User: The target is a PIN domain-containing protein from bacteria.

Target sequence: MDYVTDTHSLVWYFTDDSRLSSNALNAFQTSETEGTVFVPAVVLAEIMFIARKGRITLSFDDTLKRIEESDNFEIAPLNAEILRTADKIEAELEMHDRIIVATALHYEASLITKDDILLKSGIVQTVW

Starting binder: SDREDRDAVVAFVRKQGTEEAQAILQRLLAIHDEGVRLNDPGWFDKAYDLVDASEVGRRYLSLAFVVLAQAFAAFERRLAAQ

In silico complex, binder last:
């Protein structure tokens, strides 16, 4: 099973934060032996921004190192195919959420997210 | 390709974003292009500062993060080639 992570889920996983649900934690841990967790490029950029502001204890360099050291993570670049998919989503989503959902659609993956709008949307399979 | 991906970002923001988001995108692209032309890695901090100065919420952050992430990858490739 393949997954796409949003920003909060990835940060909470890497910092062992208890706000990460047991189902989300299980998705990350299961991917260590089977499948992939895709990290959208916009998620990495957001982590860089909030880390630089001191809003989280995880640094951008540590984030990249953890991804590089683990075989189960793959960076999902934002390409024309994902953007065209994002443009076709008929639900009213903000650009950030629209891109993350489109990434999950592109890779046929389940989205790890706490966001109630995305959980209830039915656009992609979600895990929380 | 990089050009196709760049054109797709512009098209996406034109359709999905506000006029302010479109203006910020053009400024981010200009900062990136100037930095690449001058071989000046300082463009990255300028792009970051533009986003940080904006009071517009998540909409601009998603767009800025796309440009910064793509530019960050290009910057890393240039450093590795030295």
């Amino acid at each position: 099973m393949d997954y796409v992570t949003d920003t909060h889920s990835l940060v909470w996983y890497f910092t062992d934060d208890s706000r990460l649900s047991s189902n989300a934690l299980n998705a990350f841990q299961t991917s260590e032996t089977e499948g992939t967790v895709f990290v959208p490029a916009v998620v990495l950029a957001e982590i860089m921004f909030i880390a630089r502001k001191g809003r989280i204890t995880l640094s951008f360099d540590d984030t990249l190192k953890r991804i590089e050291e683990s075989d189960n993570f793959e960076i999902a670049p934002l390409n024309a195919e994902i953007l065209r998919t994002a443009d076709k989503i008929e639900a009213e989503l903000e650009m950030h959420d629209r891109i993350i959902v489109a990434t999950a659609l592109h890779y046929e993956a389940s989205l790890i997210t706490k966001d109630d709008i995305l959980l209830k949307s039915g656009i992609v399979q979600t895990v929380w | 390709s990089d050009r196709e991906d760049r054109d797709a970002v512009v098209a996406f923001v034109r359709k999905q974003g506000t006029e302010e988001a479109q203006a910020i995108l053009q400024r981010l692209l200009a900062i990136h292009d100037e930095g690449v032309r001058l071989n000046d890695p300082g463009w990255f901090d300028k792009a970051y500062d533009l986003v940080d100065a904006s009071e517009v919420g998540r909409r601009y952050l998603s767009l800025a993060f796309v440009v910064l992430a793509q530019a960050f990858a290009a910057f890393e490739r240039r450093l590795a080639a030295q």

All structures and binding effects here are computed, with no binder made or measured. What does A8W do in the binder's first helix?

Expert: Predicted binding is far weaker. A8 rests against the target's A80 and L83, whereas the W8 design has no reliable placement. There is probably too little room for tryptophan, so the starting binder remains the working design.

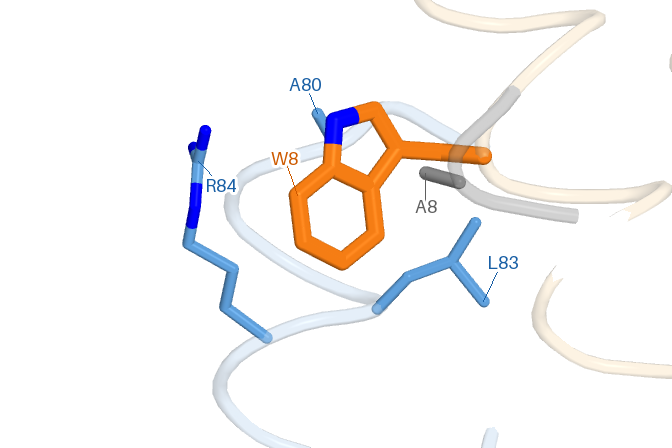
A8W beside target A80, L83 and R84, with the old side chain gray, the new one orange and target residues blue. These views use one predicted model apiece and draw its polar contacts as dashes; the discussion ignores those that don't recur across predictions.

User: What about V9A/F12H, in the same helix?

Expert: The pair is expected to reduce affinity sharply and is dropped. V9 touches target L83, and F12 covers target L83, A86, M95, R98 and I99. No convincing complex emerges afterward. Smaller or more polar side chains may cover this largely hydrophobic patch poorly, though their effects cannot be separated.

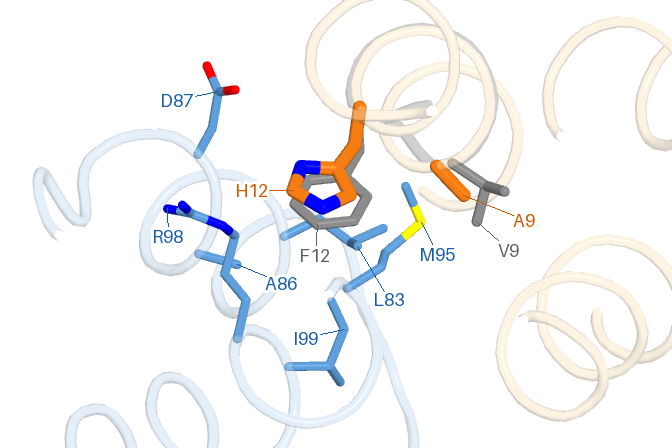
V9A/F12H with target L83, A86, D87, M95, R98 and I99.

User: And Q16H/D45E, in the first and third helices?

Expert: This design is predicted to bind much more tightly and becomes the working design. Like Q16, H16 hydrogen-bonds to target D87 and touches M95 and R98, although the hydrogen bond to R98 disappears. E45 preserves the salt bridge to target R52. Such similar contacts do not explain the gain.

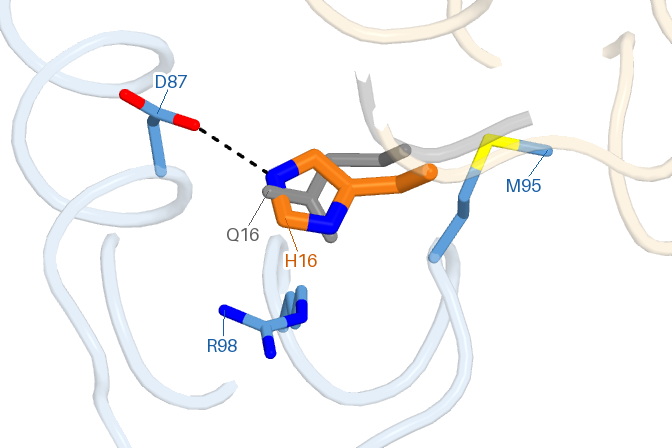
Q16H with target D87, M95 and R98.

User: How does V67A fare, in the fourth helix?

Expert: Predicted binding is weaker, so V67 stays. Valine meets target L78, which the shorter alanine apparently cannot reach. Elsewhere, target F49 gains contact with binder F65 but loses it with D52.

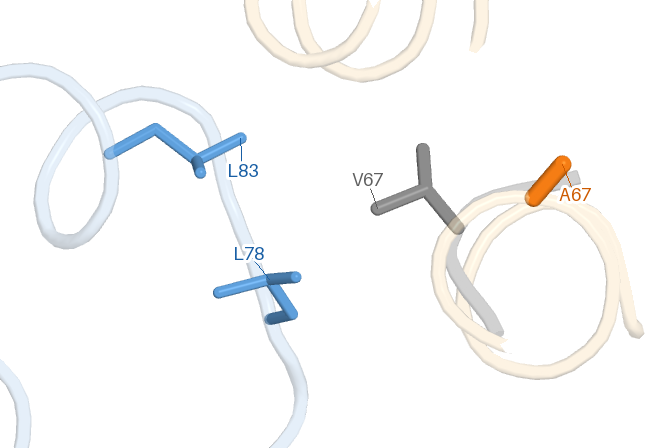
V67A with target L78 and L83.

User: What happens with F12Y/D52T?

Expert: A large loss of affinity is expected, and neither replacement is kept. F12 occupies the hydrophobic patch, while D52, in the third helix, touches target F49 and pairs with K53. The new design cannot be placed with confidence. Burying tyrosine's hydroxyl or removing aspartate's charge could be responsible.

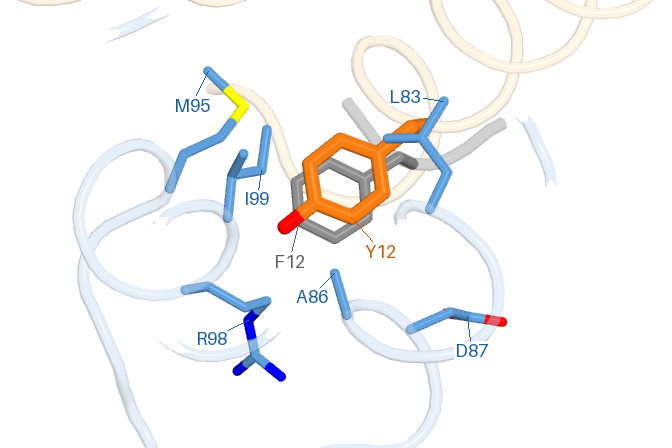
F12Y with target L83, A86, D87, M95, R98 and I99.

User: What does S62I do in the fourth helix?

Expert: It is expected to enhance affinity and joins the working design. Serine only grazes target F49, whereas isoleucine lies against both A45 and F49, plausibly burying more nonpolar surface. Nearby, binder L63 reaches target I99, binder F65 meets F49, and binder V66 shifts from target V42 to L78.

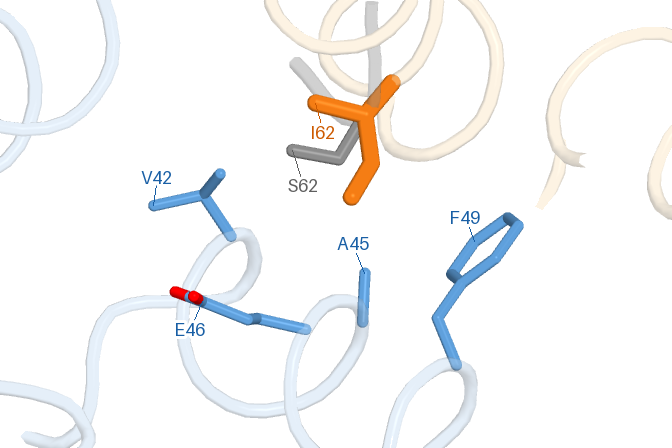
S62I with target V42, A45, E46 and F49.

User: How about D52I?

Expert: The design is predicted to bind more weakly, so D52 remains. Isoleucine still touches target F49 but cannot form the salt bridge to K53, a likely part of the cost. Binder F65 also loses contact with F49.

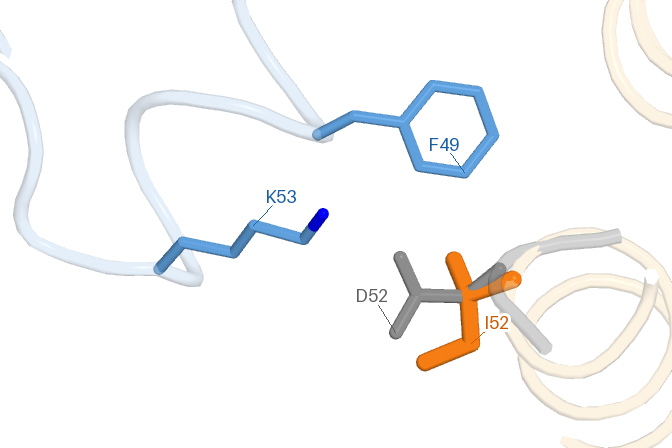
D52I with target F49 and K53.

User: And D52L/V67E?

Expert: Predicted binding is much weaker, and the pair is discarded. With no dependable bound arrangement, the new contacts are unknown. Leucine removes the charge that pairs with target K53, and glutamate puts a charge where valine meets target L78. Either could hurt.

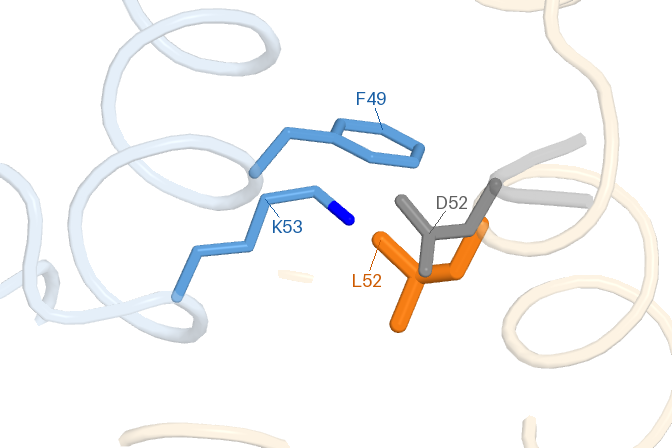
D52L with target F49 and K53, the variant overlaid on the earlier design's pose.

User: What about E76Q, toward the end of the fourth helix?

Expert: Predicted binding is stronger, and Q76 is carried forward. The replacement removes a negative charge, but neither side chain touches the target consistently, so the contacts offer no explanation.

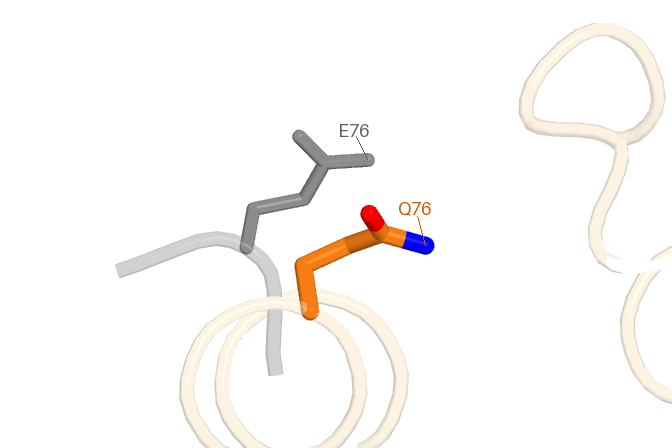
E76Q, with the old binder overlaid on the new pose and no target residue near enough to draw.

User: What does H16I do?

Expert: Expected affinity is essentially unchanged, and H16 stays. Isoleucine keeps contact with target M95 but gives up R98 and the hydrogen bond to D87. Meanwhile, binder L63 gains target V42, L78 and H96, and binder I62 loses target A45. The hydrogen bond may be dispensable, or these shifts may offset its loss.

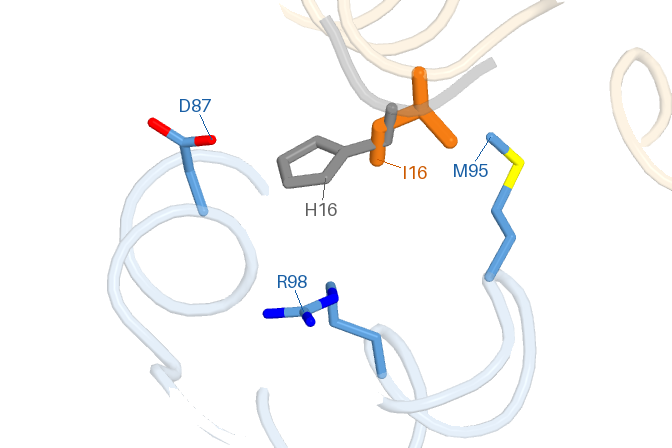
H16I with target D87, M95 and R98.

User: And H16R/Y48W, in the first and third helices?

Expert: Together they are expected to reduce affinity, so both are left out. R16 forms a salt bridge and a backbone hydrogen bond with target D87, but brings positive charge close to target R98. W48 touches target M48, F49 and R52, as tyrosine does. Binder L63 gains target L78, while binder F65 loses F49. Repulsion or added bulk might explain the decline.

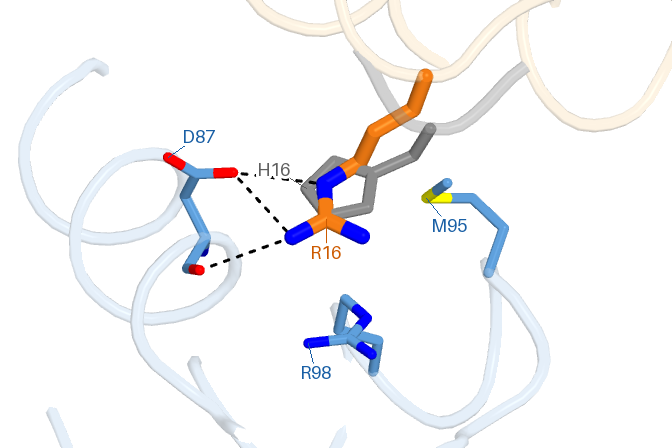
H16R with target D87, M95 and R98.

User: How does D52E fare?

Expert: Weaker binding is predicted, and aspartate is retained. Glutamate keeps both the contact with target F49 and the salt bridge to K53, so charge alone seems insufficient. Its extra length may disturb the fit: binder F12 loses target I99 and binder I62 loses target H96, although binder L63 gains target L78.

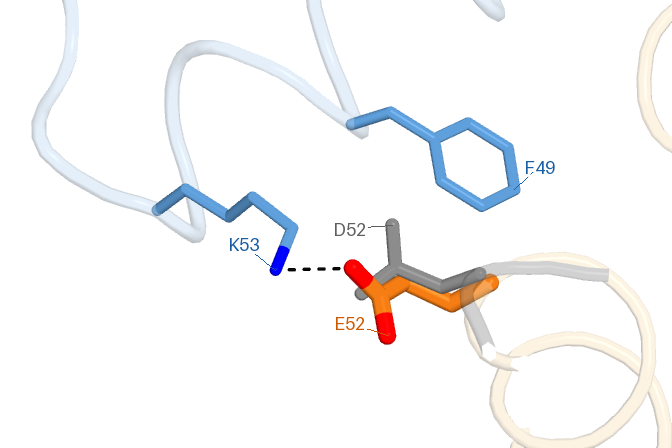
D52E with target F49 and K53.

User: What happens with D52F/I62Q?

Expert: This design is predicted to bind far more weakly and is set aside. F52 lies against target F49, R52 and K53 without a salt bridge. Q62 keeps F49 and hydrogen-bonds to target H96, but loses isoleucine's packing with A45 and H96. Binder V66 gains target V42. The lost charge pairing and reduced nonpolar coverage may both matter.

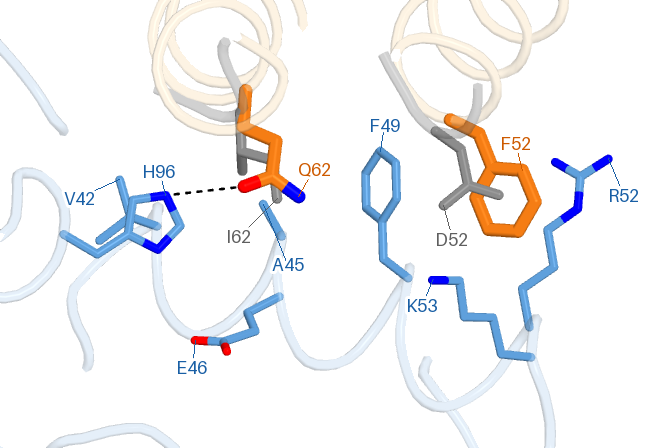
D52F/I62Q with target A45, F49, R52, K53 and H96 among the residues drawn.

User: What about V9I/L63P, in the first and fourth helices?

Expert: Predicted binding is stronger, making this the working design. I9 maintains contact with target L83. P63 keeps leucine's partners, target M95 and I99, and adds V42 and H96. The backbone of binder R59 now hydrogen-bonds to H96, while binder H16 loses M95. Proline often disrupts helices, but its compact ring may fit closely here. Neither replacement can be credited alone.

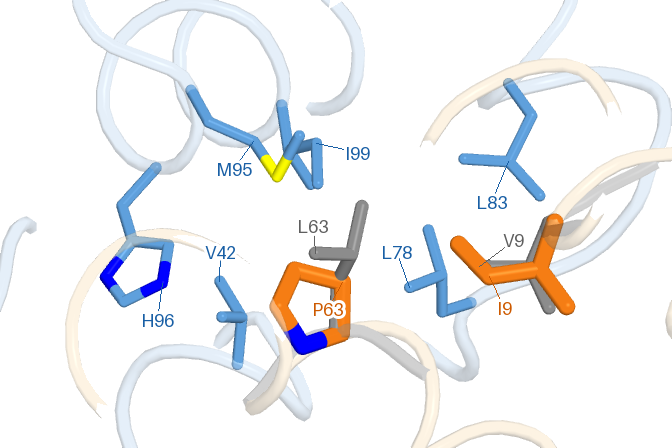
V9I/L63P with target V42, L78, L83, M95, H96 and I99.

User: And R58Q, in the fourth helix?

Expert: Predicted binding is about the same, so R58 stays. Arginine sits near the similarly charged target K53, and glutamine hydrogen-bonds to it instead. Surrounding water may soften both interactions.

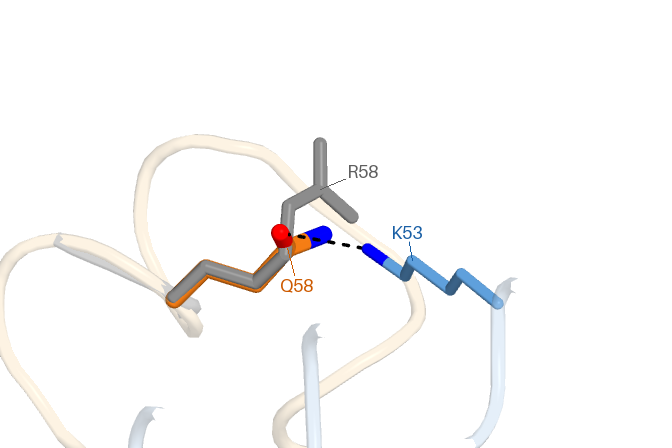
R58Q with target K53.

User: What does E45D do?

Expert: Restoring aspartate leaves expected affinity roughly level, and E45 is kept. Either acid forms the salt bridge to target R52. This suggests that Q16H supplies most of the gain from Q16H/D45E, although the surrounding binder now differs.

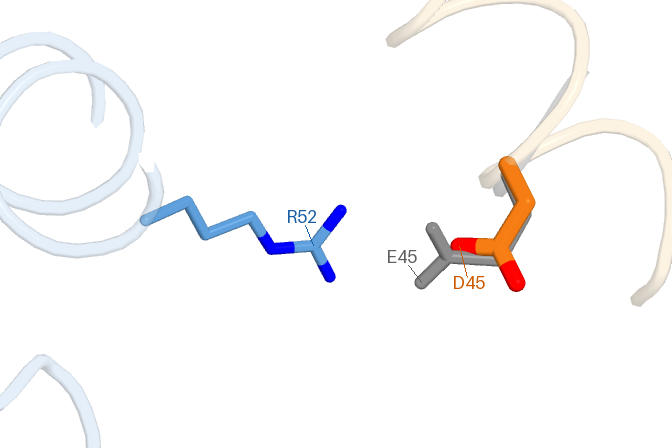
E45D with target R52.

User: Which design is best overall?

Expert: The one carrying V9I/Q16H/D45E/S62I/L63P/E76Q. It is predicted to bind far more tightly than the starting binder, with a confidently modelled interface.

Final binder: SDREDRDAIVAFVRKHGTEEAQAILQRLLAIHDEGVRLNDPGWFEKAYDLVDASEVGRRYLIPAFVVLAQAFAAFQRRLAAQ

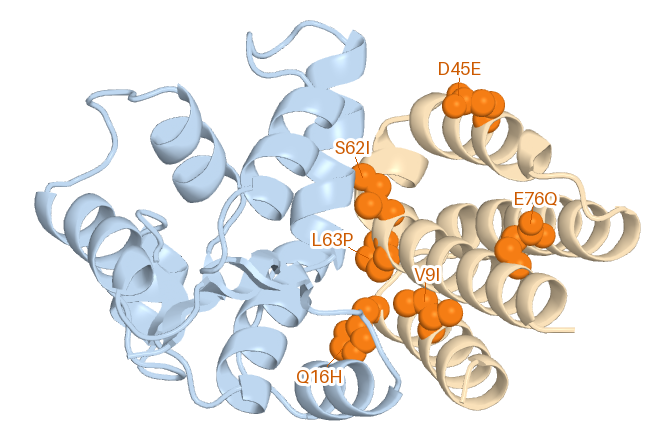
The whole final complex, with the target pale blue, the binder pale orange and side chains that differ from the start as orange spheres.

User: What does this target want from a binder?

Expert: The predictions favor closely fitted nonpolar side chains supported by salt bridges. In the binder's first helix, that means a small A8, an aliphatic residue at 9 and F12 around target L83, with K15 and H16 meeting target D87. Isoleucine serves about equally at 16.

In the third helix, F44, Y48 and V51 cover the target's M48 and F49. Either acid at 45 suits target R52, while position 52 favors aspartate opposite target K53. In the fourth, the favored I62, P63 and V67 bring hydrophobic surface to target F49, H96, I99 and L78. Away from the interface, glutamine is preferred to glutamate at 76.

The predictions argue against bulk at 8, trimming V67, and lengthening D52 or making it hydrophobic. More tentatively, since these replacements appear only in pairs, they discourage more polar rings at 12, arginine at 16, tryptophan at 48, glutamine at 62 and glutamate at 67.